# Nanobody variants against an archaeal uridylate kinase

The starting design was a 115-residue nanobody (VHH) that sat against helices and neighbouring loops of an archaeal uridylate kinase.

Target sequence: MKESIVIKIGGSLLFNEEGKADKEKIAELCKIFKIRKKKKPWIIVCGGGSLAREYIKIVRSFKGTEALCDTFGIEISRINSRLIIAALQEIAYPVVPKSIEELATALLFEKIIVMGGLQPGQSTTSVALEVAEYIDAKELIILTDVKGIYDKDPKKFADAKLLEKLNYNELQSIILNTSKDNQAAAGEYRVFDAVSLQILKRSKLKVKVMSGKDLNEFRKFWDGDNETIGTDITIG

Starting design: QLQLVESGGGLVQAGGSMRLSCAASRNTNEIIIGWHRQAPGKQRELVAKILHGATNWADSVKGRFTISRDNTKNTVYLQMNSLKVEDTAVYYCAAKVLGTGETYWGQGTQVTVSS

Folding the sequences together gives this model.
């Protein structure tokens, strides 16, 4: 049984339908992390979510460069990370690491580490894979707003089917060979891009993609139940 | 299974220098390796630890001791400068494997600083 885990939390999971921070969801999620002190997440990676998209839209209206937009996305993902740190209190490392070097320092303190983006052009899924590789974690959990990876966008197609198990080649085929209108991930949320897929293949990480909206399935998974709803991605 | 083999140590005069070595039986990239010490009548305490280029230190040795590693030899070094009589202790190499959380200890090596 593995003791080190990396969890990627989609930024939209921290906000309610009105775009306001969801205090109860954040508290419930952090309560789950606290239940198993010996089996606790080492690293949590937060996305920017709708707040980041809102700021980036405004930056573009001022003719900001894509690099500047990415900087806002990084900063907002780090603010979201600070919300998680605040909820975890003394069991979290008190600072958001901004580089792999700062992460290495944080790891020496045996605290839960919460991170956002690292550099422009890099998705937070790629950050999560990179840090999981860095600490030799054997598993990454991705919490998203759908149940897992589907054969097509479940928000657009009533007959979309959840893919319960994928190997890396099957995942690559879904990502690269489907049309952009029919992407296997939930339309507006690409769990993996080309860069993250490359990191996944070289690291040979086991990945679980599951819903973070109703934390009952995540709690079951956290408690050791192997029959939770989601997508298991393995070498094959 | 991770094996740690310590070397170095012995007698040194106050103000002098000494280097301890800890050879690991495998690659140390995903392993926190460090040194602890136990002085007579005292509890074991952290001296220094390293993960890649990141380090953490006890306040009592900051500025006098340097921890480094050689990835080609899977070895971590503790360079001890400006030694004081109160640095006299048994020094233990310790390792924590990041992926599993497992902890391993060396046998210890005596460092004696004479006035």
């Amino acid at each position: 049984m593995k003791e080190s885990i990396v969890i990627k939390i989609g930024g939209s999971l921290l906000f309610n339908e009105e775009g306001k921070a969801d205090k109860e969801k954040i508290a419930e999620l952090c309560k789950i992390f606290k239940i198993r002190k010996k089996k606790k997440p080492w690293i949590i990676v937060c996305g920017g979510g709708s707040l980041a998209r809102e700021y980036i839209k405004i930056v573009r209206s001022f003719k900001g460069t894509e690099a500047l937009c990415d900087t806002f996305g990084i900063e907002i993902s780090r603010i979201n990370s600070r919300l998680i740190i605040a909820a975890l209190q003394e069991i979290a490392y008190p600072v958001v690491p901004k580089s792999i070097e700062e992460l290495a320092t944080a790891l020496l303190f045996e605290k839960i580490i919460v991170m956002g983006g690292l550099q422009p052009g890099q998705s937070t899924t790629s950050v999560a894979l990179e840090v999981a590789e860095y600490i030799d974690a054997k598993e990454l959990i991705i919490l998203t707003d759908v149940k897992g990876i589907y054969d097509k966008d479940p928000k657009k197609f009533a007959d979309a089917k959840l893919l319960e198990k994928l190997n890396y080649n099957e995942l690559q085929s879904i990502i690269l060979n489907t049309s952009k209108d029919n992407q296997a991930a939930a339309g507006e949320y690409r769990v993996f891009d080309a860069v993250s897929l490359q990191i996944l293949k070289r690291s040979k990480l086991k990945v679980k993609v599951m819903s973070g909206k109703d934390l009952n399935e995540f709690r079951k998974f956290w408690d050791g139940d192997n029959e939770t709803i989601g997508t298991d991605i393995t070498i094959g | 299974q991770l094996q740690l083999v310590e070397s170095g140590g012995g007698l040194v005069q106050a103000g002098g220098s000494m280097r301890l070595s800890c050879a690991a039986s495998r690659n140390t990239n995903e392993i926190i390796i460090g040194w602890h010490r136990q002085a007579p009548g005292k509890q074991r305490e952290l001296v220094a630890k390293i993960l890649h280029g990141a380090t953490n230190w006890a306040d009592s040795v900051k500025g006098r001791f340097t921890i480094s590693r050689d990835n080609t030899k899977n070895t971590v070094y503790l360079q001890m400068n400006s030694l004081k009589v109160e640095d006299t202790a048994v020094y233990y190499c310790a390792a924590k494997v990041l992926g599993t959380g497992e902890t391993y200890w060396g046998q210890g090596t005596q460092v004696t600083v004479s006035s």

Residues are numbered sequentially along each chain, not by an antibody scheme. Binder I32 in CDR1 and K49, L51, A54 and N56 in CDR2 covered a helical patch formed by target A104, T105, L107, L108 and F109, while binder H52 rested on target Y134. In CDR3, K96 and L98 lay against target W42, K96 formed a salt bridge with target E110, and L98 and G99 made backbone hydrogen bonds to target S4.

All structures and outcomes here are computed predictions, and none was tested experimentally.

## 1. K49W

The binder bearing K49W was predicted to stick to the target far worse than the starting design. This CDR2 lysine had lain against target L108 and hydrogen-bonded to its backbone. The variant could not be placed reliably, but a rigid indole would probably struggle to reproduce the reach of a slender, flexible lysine.

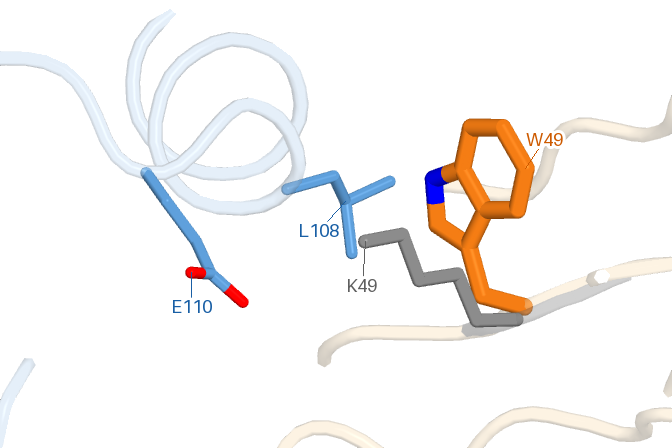
K49W overlaid on the earlier pose, with the old side chain in gray, the new one in orange, and target L108 and E110 in blue. The close-ups each come from a single predicted structure, whose polar contacts are dashed; some don't hold up in repeat predictions, and the text doesn't count them.

## 2. L51F

For predicted binding, L51F was very harmful relative to the starting design. Binder L51, in CDR2, had nestled among target A104, L107 and L108, and no dependable binding mode emerged with phenylalanine. Both residues are hydrophobic, which suggests that size and shape mattered here.

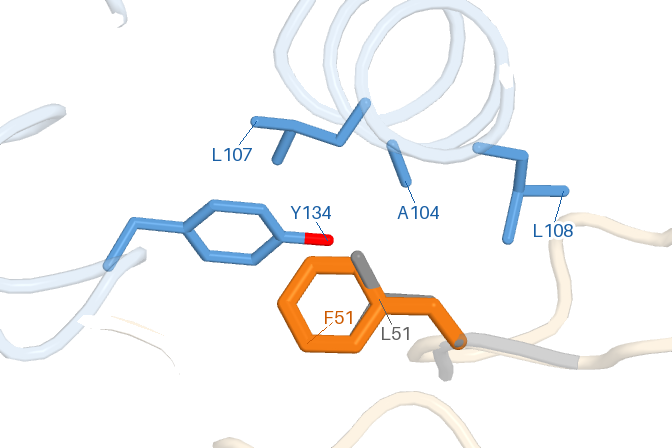
L51F on the earlier pose, with target A104, L107, L108 and Y134.

## 3. L51I+T100L

The L51I+T100L change seemed to hurt modelled binding badly compared with the start. It moved the side-chain branch at binder position 51, beside the target helix, and replaced a CDR3 threonine that only grazed target E3. The variant's placement was uncertain, and neither edit could be blamed separately.

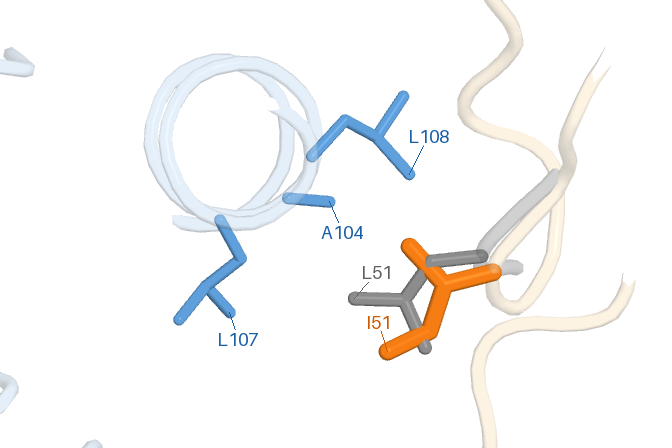
L51I on the earlier pose, with target A104, L107 and L108.

## 4. I32F

With I32F, computed binding came out much weaker than for the starting design. The CDR1 isoleucine had packed against target L108, whereas the new contacts could not be established. An aromatic ring may have been too bulky beside a residue that CDR2 also surrounded.

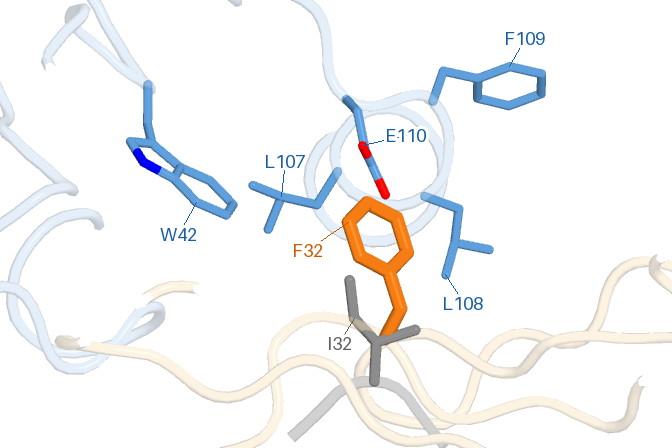
I32F on the earlier pose, with target W42, L107, L108, F109 and E110.

## 5. T100D

Judged against the starting design, T100D conferred greatly diminished predicted binding. Binder T100 had only brushed target E3, and the variant had no trustworthy pose. Repulsion between the new aspartate and that glutamate is possible, but so slight a contact does not readily explain the size of the loss.

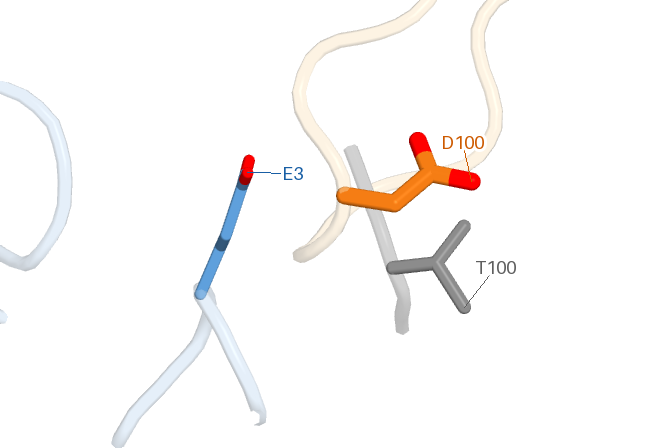
T100D on the earlier pose, with target E3.

## 6. A54M+T100H

The binder bearing A54M+T100H was predicted to hold the target far less well than the start. The small CDR2 alanine had sat against target A104 and T105, while binder T100 lay at the interface's edge. No reliable pose was found. Methionine may have crowded the helix, but its effect could not be separated from the histidine's.

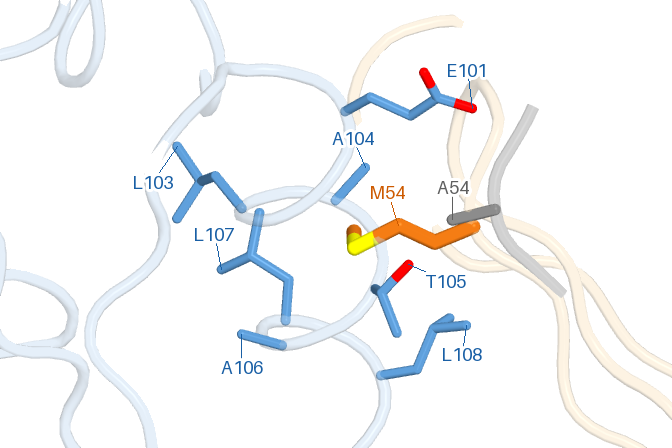
A54M on the earlier pose, with target E101 and L103 through L108.

## 7. I32D

For modelled binding, I32D was severely harmful compared with the start. It put a carboxylate where isoleucine had met target L108, and left the binder's position unresolved. Burying a charge against leucine is generally costly. Together with I32F, this suggested a need for a nonpolar side chain of moderate size.

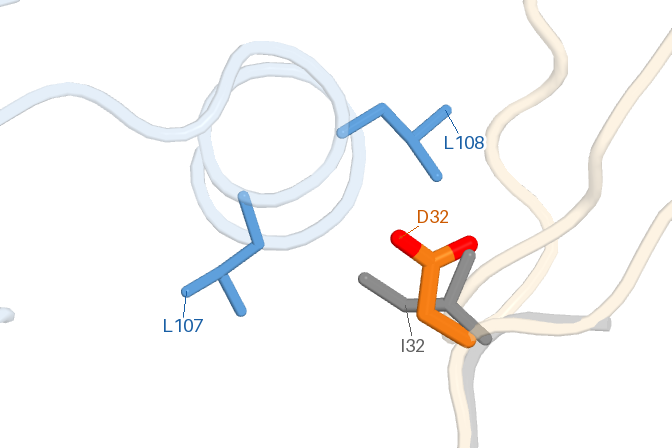
I32D on the earlier pose, with target L107 and L108.

## 8. G101A

The G101A change appeared to hurt predicted binding relative to the start. This CDR3 glycine had no consistent contact with the target, and the variant's pose was uncertain, so contacts did not explain the loss. Glycine may have allowed a loop shape less accessible to other residues.

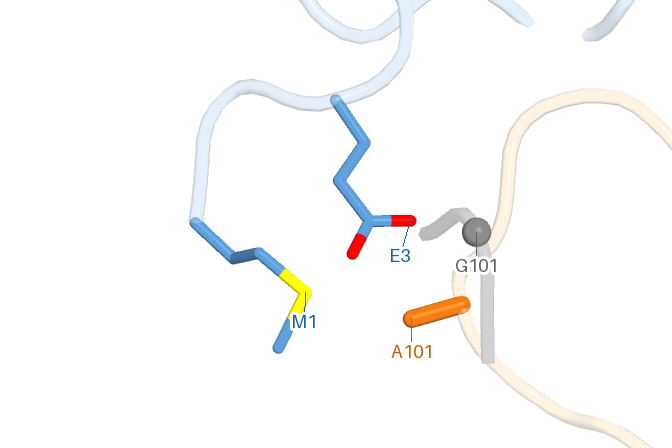
G101A, with target M1 and E3.

## 9. H52I

With H52I, computed binding came out far weaker than for the start, which remained the best design so far. The CDR2 histidine had leaned on target Y134, while the isoleucine variant could not be positioned with confidence. A branched, purely nonpolar side chain may have been a poor partner for a tyrosine that also offers a hydroxyl.

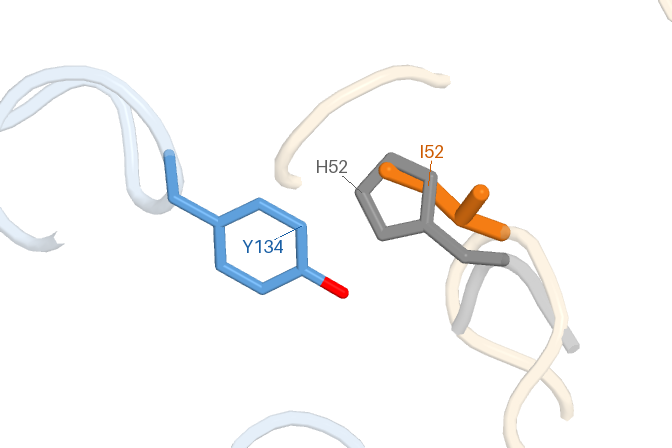
H52I on the earlier pose, with target Y134.

## 10. E30R

Judged against the starting design, E30R conferred greatly improved predicted binding. The CDR1 glutamate had only skimmed target Y134 and D136. Arginine lay against D136, formed a salt bridge with it and hydrogen-bonded to the backbone of target E133. Binder G99 also gained a backbone-to-backbone hydrogen bond with target S4. Replacing a like charge with a long, oppositely charged side chain probably suited this acidic spot. E30R was carried forward.

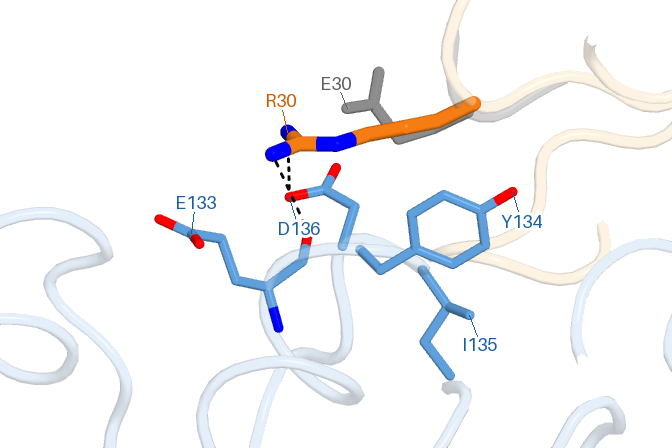
E30R, with target E133, Y134, I135 and D136.

## 11. N56L

The binder bearing N56L was predicted to stick better than the best design so far, which carried E30R alone. Like the asparagine before it, this CDR2 leucine touched target L108 and F109, but its nonpolar surface was presumably a better match for them. Elsewhere, binder K49 gained a salt bridge with target E110, and binder L51 gained packing against target L108. N56L was kept.

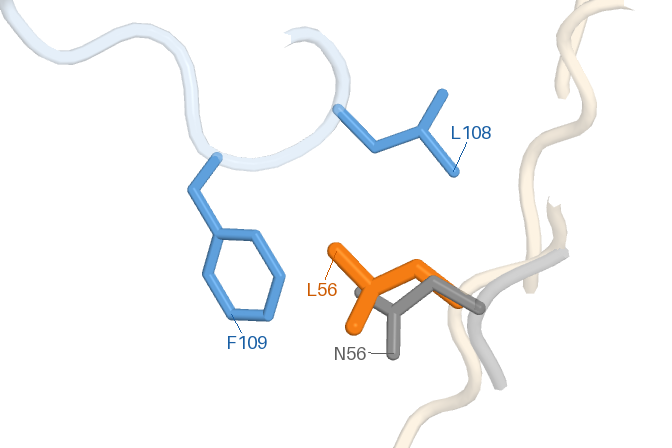
N56L, with target L108 and F109.

## 12. R30G

For predicted binding, R30G was harmful relative to the E30R+N56L design. Glycine lost the salt bridge and packing with target D136 and the hydrogen bond to target E133, leaving only glancing contact with Y134 and I135. This suggested that arginine contributed through its own interactions, beyond removing the original negative charge. R30 was retained.

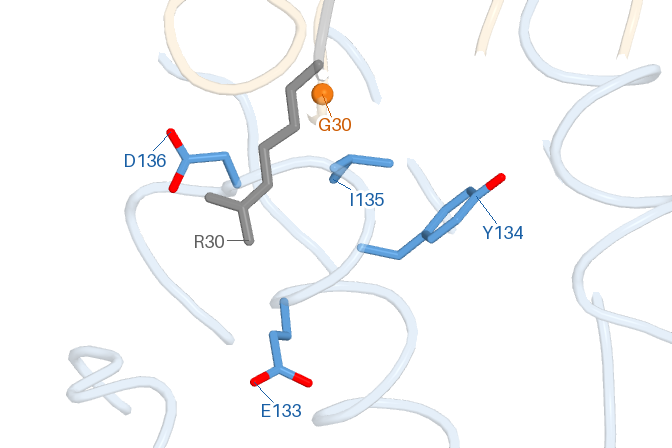
R30G, with target E133, Y134, I135 and D136.

## 13. H52D+W57Y

The H52D+W57Y change seemed to help modelled binding compared with E30R+N56L. In that design, binder H52 both packed against target Y134 and hydrogen-bonded to it, whereas aspartate kept only a hydrogen bond. Alongside H52I, this hinted that polarity mattered more than bulk there. Neither residue at CDR2 position 57 touched the target consistently. The contacts did not explain the gain, and neither edit could take sole credit. Both were carried forward.

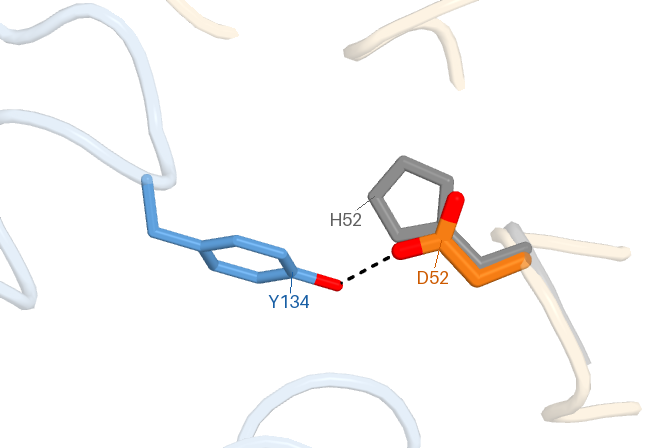
H52D, with target Y134.

## 14. L98I+G101S

With L98I+G101S, computed binding came out far weaker than for the best design so far. In CDR3, L98 had packed against target W42 and I135 and made a backbone hydrogen bond to target S4, but isoleucine kept only the I135 contact. Serine lost the faint contact that G101 by then had with target K2 and W42, and binder R30 stopped packing against target D136. Either edit may have reshaped the loop, and neither was kept.

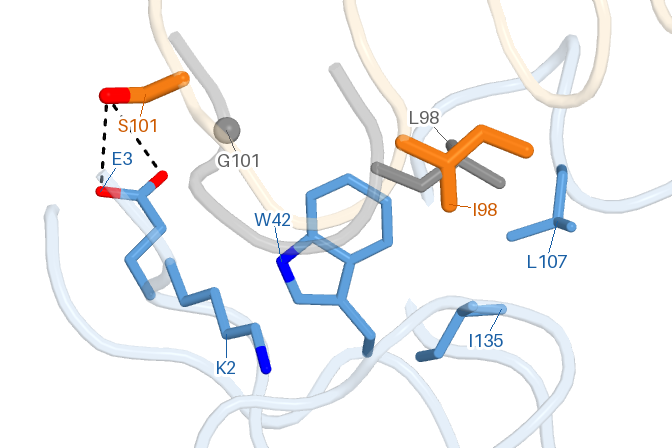
L98I+G101S, with target K2, E3, W42, L107 and I135.

## The best design and what the target wants

The best design overall was E30R+H52D+N56L+W57Y. It was predicted to bind far better than the start, with a confidently modelled interface.

Final design: QLQLVESGGGLVQAGGSMRLSCAASRNTNRIIIGWHRQAPGKQRELVAKILDGATLYADSVKGRFTISRDNTKNTVYLQMNSLKVEDTAVYYCAAKVLGTGETYWGQGTQVTVSS

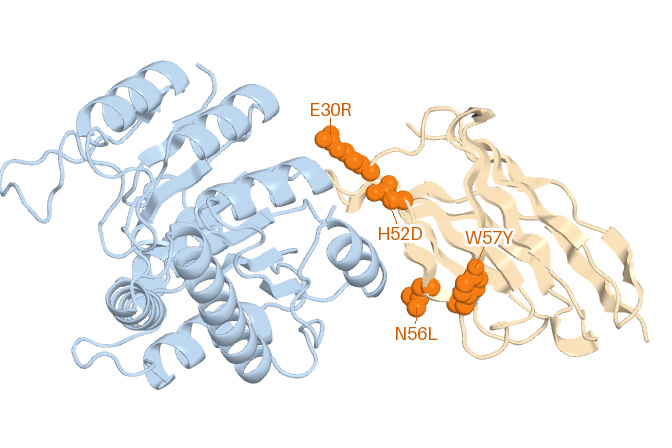
The whole final complex, with the target in pale blue, the binder in pale orange and the side chains that differ from the start as orange spheres.

The predictions favored a close nonpolar fit around target L108, supplied by medium-sized aliphatic side chains at binder positions 32, 51 and 56, with a small alanine retained at 54. Around that patch they favored positive charges facing target acids: binder R30 against D136, and binder K49 and K96 against E110. Binder position 52 appeared to need a hydrogen-bonding partner for target Y134. CDR3 did best with L98 against target W42 and I135, its backbone bonded to target S4, and T100 and G101 unchanged.

The predictions argued against aromatic bulk at binder positions 32, 49 and 51, acidic residues at 30, 32 and 100, glycine at 30, and isoleucine at 52. Even conservative edits in CDR3 carried a predicted cost, including where the residue had little contact with the target.